# Mutating a minibinder against a Woesearchaeota methyltransferase-domain protein

The binder covered a mostly helical surface of a methyltransferase type 11 domain-containing protein from Candidatus Woesearchaeota, where nonpolar side chains lay among polar and charged ones. All structures and binding effects here were computed, and only experiments could confirm them.

Target sequence: MNYYDIIADGYDELYAEEQRDKVRKIKKVLNFIDVKPYFRLLDVGCGSGVSAELFDCDKTGIDPSKELLKRCGFPVVLGVAEDLPFLDDEFDIVISFTAIHNFNNVVKGLKEMRRVGKKWFVFSVLKKSVKFDFIRANIFSLFRVVKEVDVGKDVCFVCDKF

Starting binder: MTPEERERYERNLQLYRTATTLLRRAYRAINRGEPNAEQMAQKYKDFMRRNFLPSDDPENRALAEDVVEVLEFLAEVARERRERRERRRR

Predicted structure:
Amino acid sequence: MNYYDIIADGYDELYAEEQRDKVRKIKKVLNFIDVKPYFRLLDVGCGSGVSAELFDCDKTGIDPSKELLKRCGFPVVLGVAEDLPFLDDEFDIVISFTAIHNFNNVVKGLKEMRRVGKKWFVFSVLKKSVKFDFIRANIFSLFRVVKEVDVGKDVCFVCDKF
Amino acid sequence: MTPEERERYERNLQLYRTATTLLRRAYRAINRGEPNAEQMAQKYKDFMRRNFLPSDDPENRALAEDVVEVLEFLAEVARERRERRERRRR
């Protein structure tokens, strides 16, 4: 194992801990929502599942990266936000953390998340993204925003359907 | 960067800025209960159609189409809220 492999392992752990800190802040924002273990949760842009692992409910993930999905510890589907292979209102809660700025089509992705979610939608959006204001405008246009909270590098939006 | 590439990039940037502004004005008017919110959303939709859909750049055209669809949705929301208010006044 060379020096760069050791450094890379350290950076991976720092990144994972940074993501956990973000999700802990988001979970505090969600305390007013009584999330039950039987809730069906969809994580759009789930990666390796680090964020969703902190939620205790019936989880499903979707991400376009086969490699990240191999590391995910709950059921996953290979796919993109713009074409979700799920029924209308299938999930009680839909989350997408630090992923929307990477969608090929932000509006289509948000509309698909709105379609498959029944009640609650939680988004975190990277503040430094050049698309931040556009994403925010579309979240406010497509959802009723209940809370908007700064959680560090991201802004968190807790929403329901109109 | 060629002059054509610079113009395309600047048009893309203008599209994002315009869409953000018009969407924000529309959803704020709806949330405030403004009586003209439906008309505002329809006018903004027509403006996006006229000024941004006629584009030879597929990415800008697709983005403009998506914004038009969101403005159509907002117009529907505004209409439903206005009709609900009118029914209650009868």
């Amino acid at each position: 194992m060379n020096y760069y492999d050791i450094i890379a392992d350290g950076y991976d752990e720092l990144y994972a801990e940074e993501q956990r800190d973000k999700v802990r802040k988001i979970k505090k924002v969600l305390n007013f929502i009584d999330v039950k273990p039987y809730f069906r949760l969809l994580d759009v842009g789930c990666g390796s599942g680090v964020s969703a692992e902190l939620f205790d409910c019936d989880k499903t993930g979707i991400d376009p990266s086969k490699e990240l999905l191999k590391r995910c510890g709950f059921p996953v589907v290979l796919g993109v936000a713009e074409d979700l292979p799920f029924l209308d209102d299938e999930f009680d809660i839909v989350i997408s953390f630090t992923a929307i700025h990477n969608f090929n089509n932000v509006v289509k992705g948000l509309k698909e998340m709105r379609r498959v979610g029944k009640k609650w939608f939680v988004f975190s959006v990277l503040k430094k993204s050049v698309k931040f204001d556009f994403i925010r405008a579309n979240i406010f246009s497509l959802f009723r925003v209940v809370k908007e909270v700064d959680v560090g590098k991201d802004v968190c939006f807790v929403c329901d359907k109109f | 960067m060629t002059p054509e590439e610079r113009e395309r990039y600047e048009r893309n940037l203008q599209l994002y800025r315009t869409a953000t502004t018009l969407l924000r004005r529309a959803y704020r008017a709806i949330n405030r209960g403004e009586p003209n919110a439906e008309q505002m959303a329809q006018k903004y939709k027509d403006f996006m159609r006229r000024n941004f859909l006629p584009s030879d750049d597929p990415e800008n055209r697709a983005l403009a189409e998506d914004v038009v669809e969101v403005l159509e949705f907002l117009a529907e929301v505004a209409r439903e809220r206005r009709e609900r208010r009118e029914r209650r006044r009868r």

The 90-residue binder met this surface with its first and third helices. Below, residues numbered above 100 are the target's, and all others are the binder's. Each mutant was built from, and compared with, the best design so far, called the baseline.

## 1. L23Q, Y27F, F73V, R81K

Binder Leu23 rested on target Ala137, and Tyr27 on Ala137, Phe140 and Ser141. Phe73 lay against Arg114, Leu142 and Phe162, which Arg81 also grazed. Predicted affinity fell sharply, and no reliable binding mode emerged. A polar amide at 23 and a smaller side chain at 73 may both have weakened nonpolar packing.

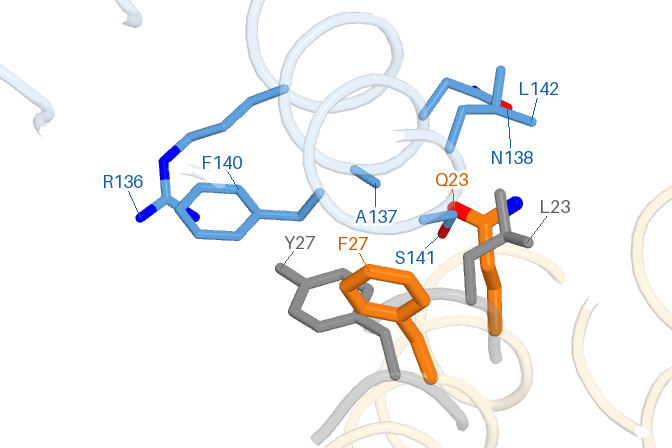
Y27F and L23Q laid onto the baseline pose near target Ala137, Phe140 and Ser141, with old side chains gray, new ones orange and target residues blue. Only one of the repeated predictions is pictured each time, with dashes for its possible hydrogen bonds; some don't hold up in repeat predictions, and the text doesn't count them.

## 2. L13E, T20A, D66S

Leu13 had no steady partner, Thr20 touched target Asp133, and Asp66 hydrogen-bonded to Asn105 while resting on Val107. The mutant scored above the starting design and became the baseline.

Ala20 and Ser66 kept those contacts, Glu13 stayed unengaged, and binder Tyr9 gained packing on Val130. Serine may have suited the nonpolar Val107 better than a charged carboxylate, although the three mutations were not separated.

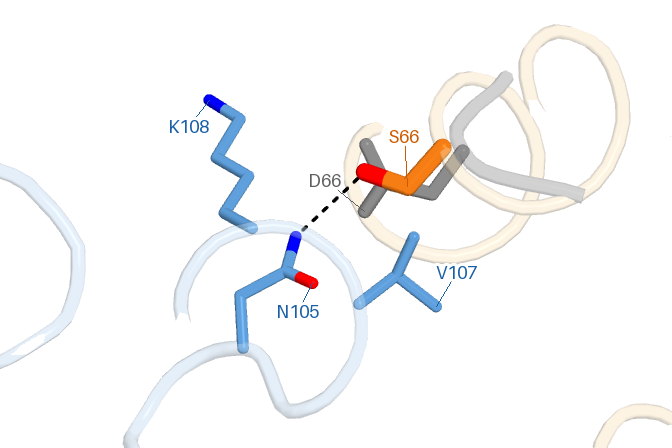
D66S beside target Asn105, Val107 and Lys108.

## 3. Y9I, Y16I, Y27M

Three tyrosines on the first helix were replaced: Tyr9 had touched target Val130, Tyr16 Lys131 and Phe134, and Tyr27 Ala137, Phe140 and Ser141. Predicted affinity was much lower. The binder adopted a different pose, in which none of the new residues held a steady contact. Losing all three rings together probably removed too much packing surface.

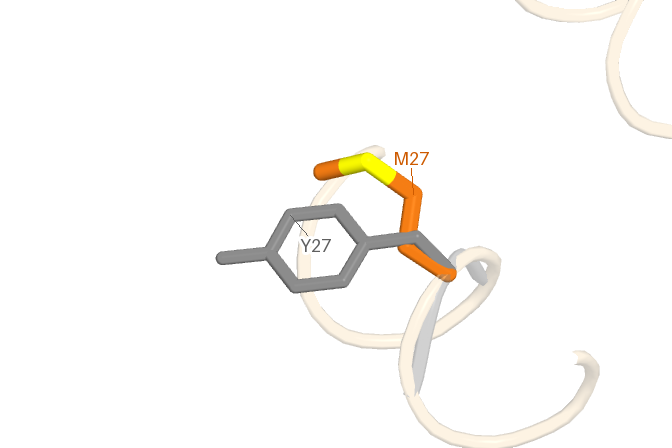
Y27M with the old binder laid onto the new pose and no target residue near enough to draw.

## 4. Y16H, A20R, L23F, L63V

Tyr16 and Leu63 both leaned on target Phe134, with Tyr16 also reaching Lys131. Ala20 met Asp133, and Leu23 met Ala137. This mutant was far inferior by the score and could not be placed with confidence. Arginine might have paired with Asp133, but its bulk, along with the ring at 23, may have crowded the helix away.

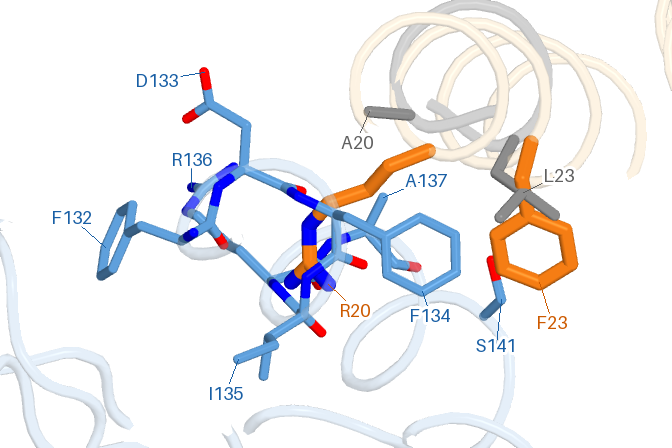
A20R and L23F superimposed on the baseline pose near target Asp133, Phe134 and Ala137.

## 5. Y16F, A20L, Y27R

Tyr16 covered target Lys131 and Phe134, Ala20 sat against Asp133, and Tyr27 spanned Ala137, Phe140 and Ser141. The combination was expected to reduce affinity greatly, and its pose was uncertain. Leucine may have been too large at 20, while Arg27 would have brought positive charge near target Arg136.

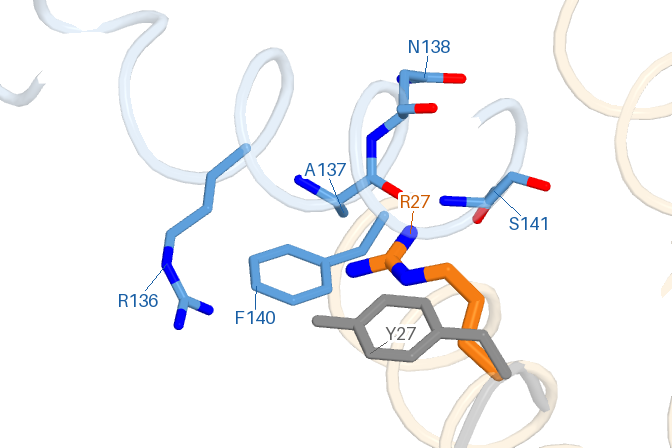
Y27R overlaid on the baseline pose beside target Arg136, Ala137 and Phe140.

## 6. Y16E, A62E, S66E

Glutamate replaced Tyr16, which lay on target Lys131 and Phe134; Ala62, which brushed Asn105; and Ser66, which bonded to Asn105 and touched Val107. Predicted affinity fell steeply, with no dependable pose. Carboxylates are costly to bury, so those facing Phe134 and Val107 were plausible causes.

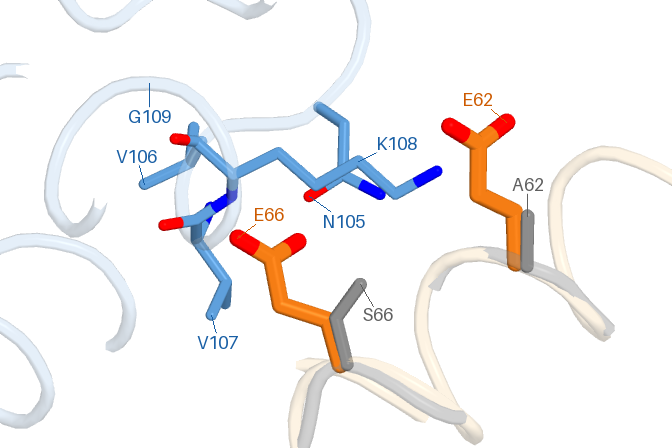
S66E and A62E laid onto the baseline pose near target Asn105, Val107 and Lys108.

## 7. V67W, E69W, F73I

On the third helix, Val67 contacted target Phe134, Glu69 formed a salt bridge with Lys111, and Phe73 covered Leu142 and Phe162. The mutant scored far below the baseline and found no convincing placement. Two tryptophans may have overfilled the interface, while isoleucine offered less reach than the ring it replaced.

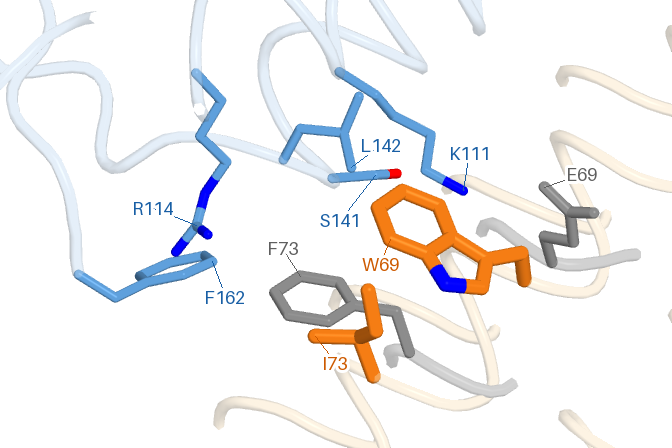
F73I and E69W superimposed on the baseline pose near target Lys111, Leu142 and Phe162.

## 8. L23F, Y27R, S66N, V70M

Leu23 and Tyr27 shared target Ala137, with Tyr27 extending to Phe140 and Ser141. Ser66 engaged Asn105 and Val107, and Val70 touched Leu142. Predicted affinity was far lower, and the pose was unresolved. L23F and Y27R had each appeared in an earlier low-scoring mutant, but always in company, so crowding and charge repulsion remained conjectures.

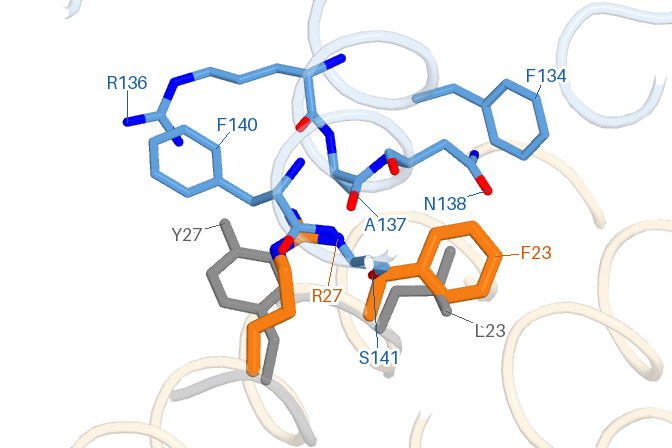
Y27R and L23F overlaid on the baseline pose near target Arg136, Ala137 and Phe140.

## 9. Y16W, A62F, R81I

Tyr16 rested on target Lys131 and Phe134, whereas Ala62 and Arg81 only skimmed Asn105 and Phe162, respectively. By the score, the result was greatly inferior. The binder shifted to another pose, leaving all three new side chains without stable partners. The larger rings at 16 and 62 perhaps did not fit the original arrangement.

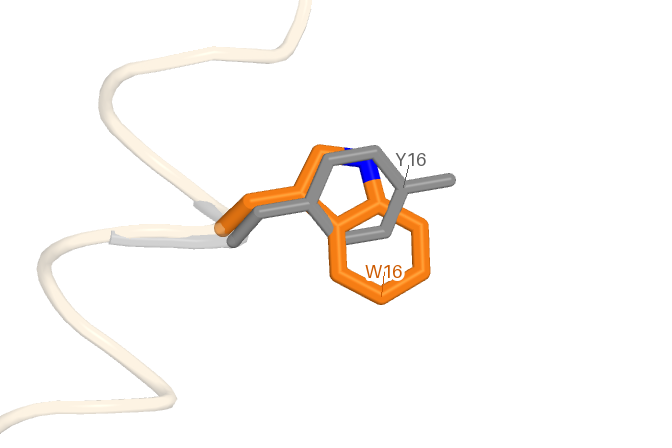
Y16W with the old binder laid onto the new pose, showing no target residue within drawing range.

## 10. Y16L, A20V, Y27P, L63K

Tyr16 touched target Lys131 and, together with Leu63, Phe134. Ala20 faced Asp133, and Tyr27 lay across Ala137, Phe140 and Ser141. Predicted affinity fell a long way, and no trustworthy complex formed. Proline lacks the backbone NH that a helix needs, and Lys63 would have set a charge beside Phe134; either could have contributed.

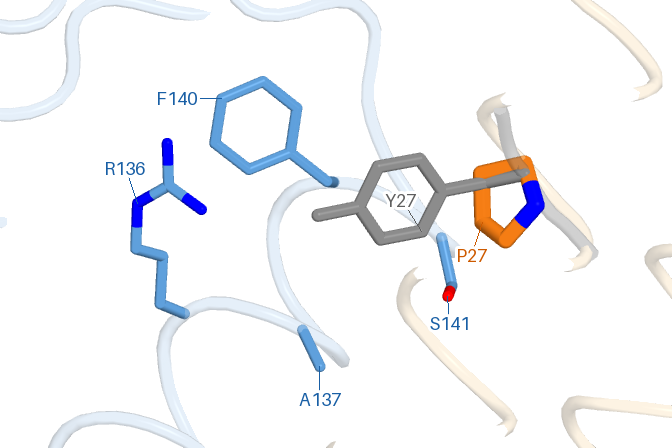
Y27P laid onto the baseline pose near target Ala137, Phe140 and Ser141.

## 11. A19F, L63T, E69D

Ala19 and Leu63 flanked target Phe134, and Glu69 paired with Lys111. These mutations were expected to reduce affinity severely, and the binder's position was unreliable. A ring at 19 may have crowded Phe134, while the shorter, more polar threonine probably covered it less well than leucine.

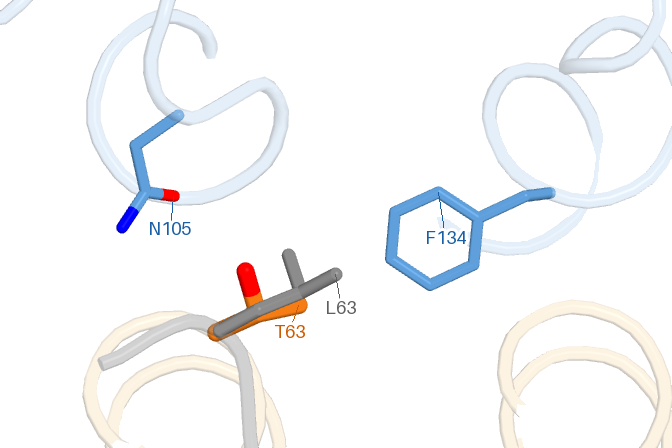
L63T with target Asn105 and Phe134.

## 12. Y27H, M48V, S66N

Tyr27 contacted target Ala137, Phe140 and Ser141, and Ser66 contacted Asn105 and Val107. Met48, on the second helix, had no regular partner. The mutant scored far below the baseline, without a credible pose. The contacts did not identify a cause, though valine's modest helix propensity or asparagine's extra bulk could have mattered.

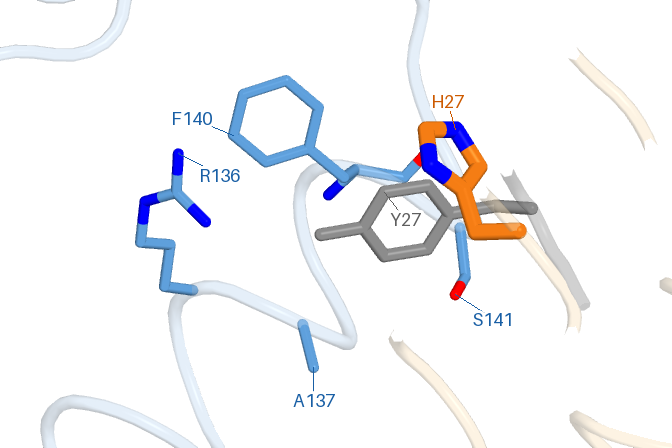
Y27H near target Arg136, Ala137, Phe140 and Ser141.

## 13. Y9E, S66G, R89G

Tyr9 lay on target Val130, Ser66 bonded to Asn105 and rested on Val107, and Arg89 made no lasting contact. Predicted affinity was lower, so the baseline stayed.

Glu9 lost Val130, Gly66 merely grazed Val107, and Gly89 remained unengaged. Binder Leu63 also lost its packing on Phe134. Removing the side chain at 66 may have loosened this stretch of the third helix.

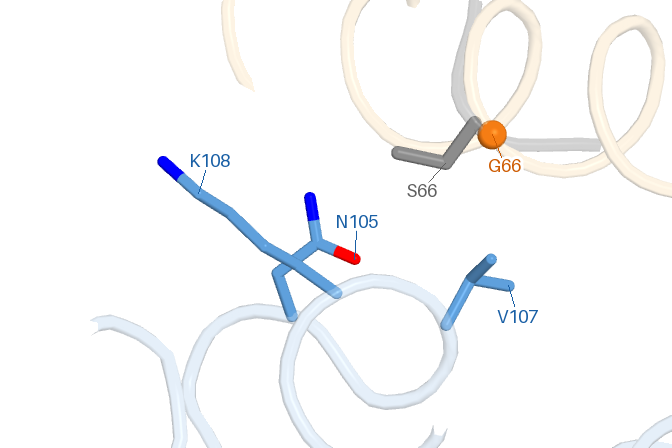
S66G beside target Asn105, Val107 and Lys108.

## 14. T18I, A19G, E69S

Thr18 had no steady contact, Ala19 touched target Phe134, and Glu69 held the salt bridge to Lys111. Predicted affinity rose, and all three mutations were carried forward.

Ser69 hydrogen-bonded to Lys111, Gly19 only brushed Phe134, and Ile18 had no stable partner. Ala20 gained packing on Phe134 and Val70 on Val107, while the Tyr9–Val130 contact and Ser66–Asn105 hydrogen bond disappeared. Smaller residues may have let the helices settle differently, and the salt bridge was dispensable in this combination.

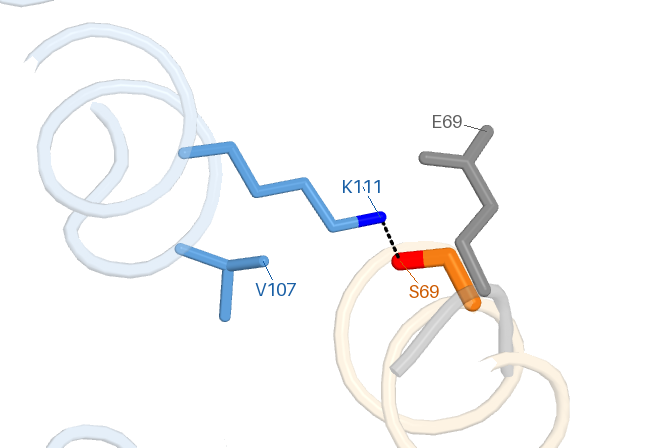
E69S with target Val107 and Lys111.

## 15. Y16L, R24M, Y27H, A62E

Tyr16 covered target Lys131 and Phe134, and Tyr27 covered Ala137, Phe140 and Ser141. Arg24 just reached Ala137, as Ala62 did Asn105. The mutant was superior by the score and became the baseline.

Leu16 kept Phe134, Met24 packed against Ala137 and Phe140, and Glu62 hydrogen-bonded to Asn105. His27 rested on Phe140 and hydrogen-bonded to its backbone. Methionine plausibly supplied nonpolar cover that the smaller histidine gave up. Y16L, Y27H and A62E had each appeared in much poorer mutants, so their effects seemed to depend on the accompanying changes.

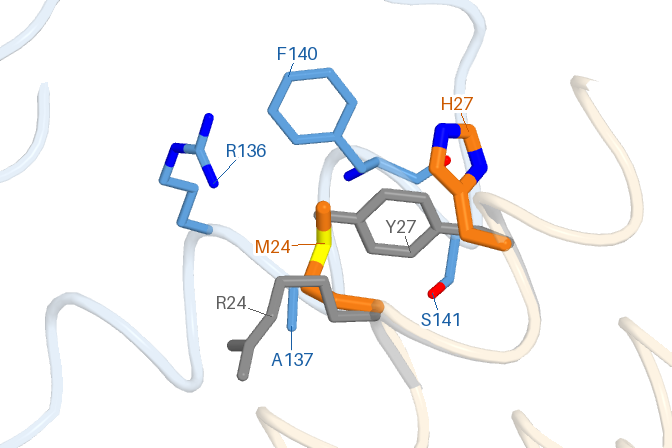
Y27H and R24M beside target Arg136, Ala137, Phe140 and Ser141.

## 16. A20H, H27I, E62T, F73S

Ala20 touched target Asp133, His27 packed on Phe140 and bonded to its backbone, Glu62 bonded to Asn105, and Phe73 covered Leu142. Predicted affinity fell drastically, leaving no well-defined pose. Isoleucine's side chain could not replace histidine's hydrogen bond, and serine probably left Leu142 exposed.

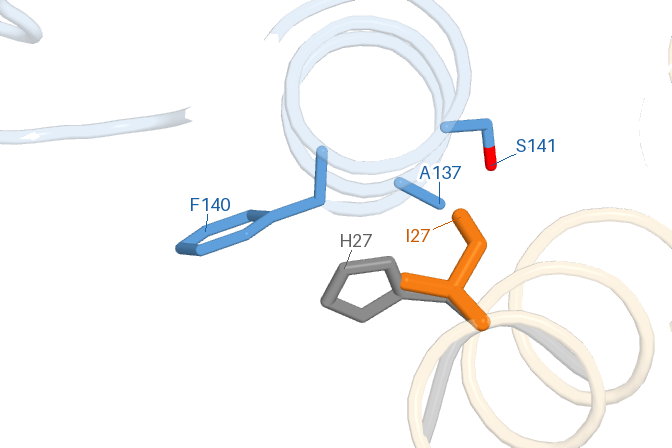
H27I superimposed on the baseline pose near target Ala137, Phe140 and Ser141.

## 17. E7A, N12F, L74Q

Of these residues, only Leu74 had a steady target contact, with Ser141. The mutant scored far below the baseline and was not reliably docked. Glutamine could in principle have bonded to serine, but leucine's nonpolar packing may have mattered more.

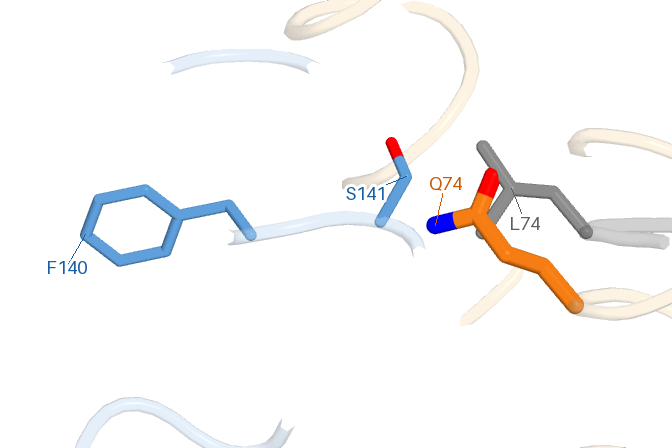
L74Q near target Phe140 and Ser141.

## 18. Q14E, K45R, L74Q

Gln14 and Lys45 had no persistent target contacts, and Leu74 rested on Ser141. Predicted affinity was much lower, with no settled pose. L74Q had now fared badly with two different sets of companions, making it the likeliest cause, though it was never tried alone.

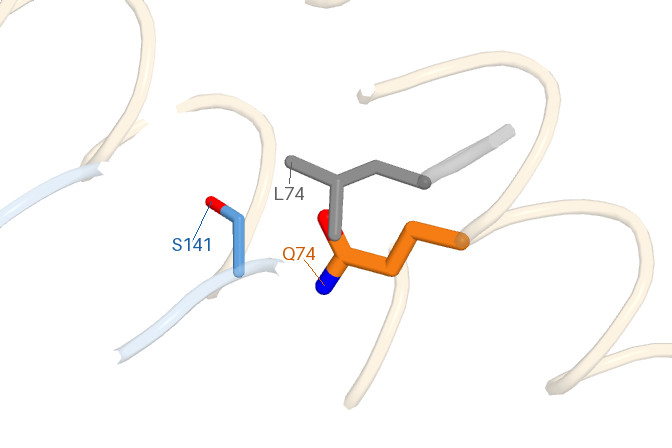
L74Q beside target Ser141.

## The final design and the target's preferences

The best design was mutant 15, which carried L13E, Y16L, T18I, A19G, T20A, R24M, Y27H, A62E, D66S and E69S. Its predicted affinity was far higher than the starting binder's, and its modelled interface was confident.

Final binder: MTPEERERYERNEQLLRIGATLLMRAHRAINRGEPNAEQMAQKYKDFMRRNFLPSDDPENRELAESVVSVLEFLAEVARERRERRERRRR

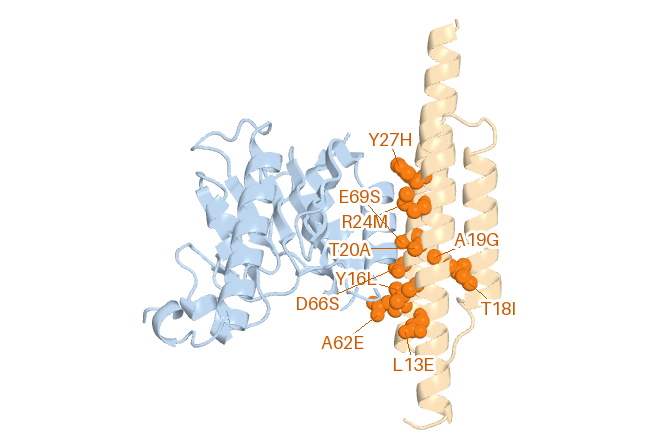
The whole final complex, with the target pale blue, the binder pale orange and side chains that differ from the start as orange spheres.

The predictions favored nonpolar cover across the site: binder Leu16, Leu63 and Val67 around target Phe134, Leu23 and Met24 on Ala137, Val70 and Phe73 on Leu142, and Leu74 on Ser141. They favored small residues at 19 and 20, near Phe134 and Asp133, and serine at 66, against Val107. Hydrogen bonds came from His27 to the Phe140 backbone, Glu62 to Asn105 and Ser69 to Lys111. Binder Arg28 remained near target Arg136, a possible repulsion that went untested.

The predictions disfavored bulk at 19, 20, 67 and 69, charge facing Phe134, arginine or proline at 27, replacement of Leu63 or Phe73, and glutamine at 23 or 74. Because every mutant combined several mutations, these preferences were inferred from groups of changes.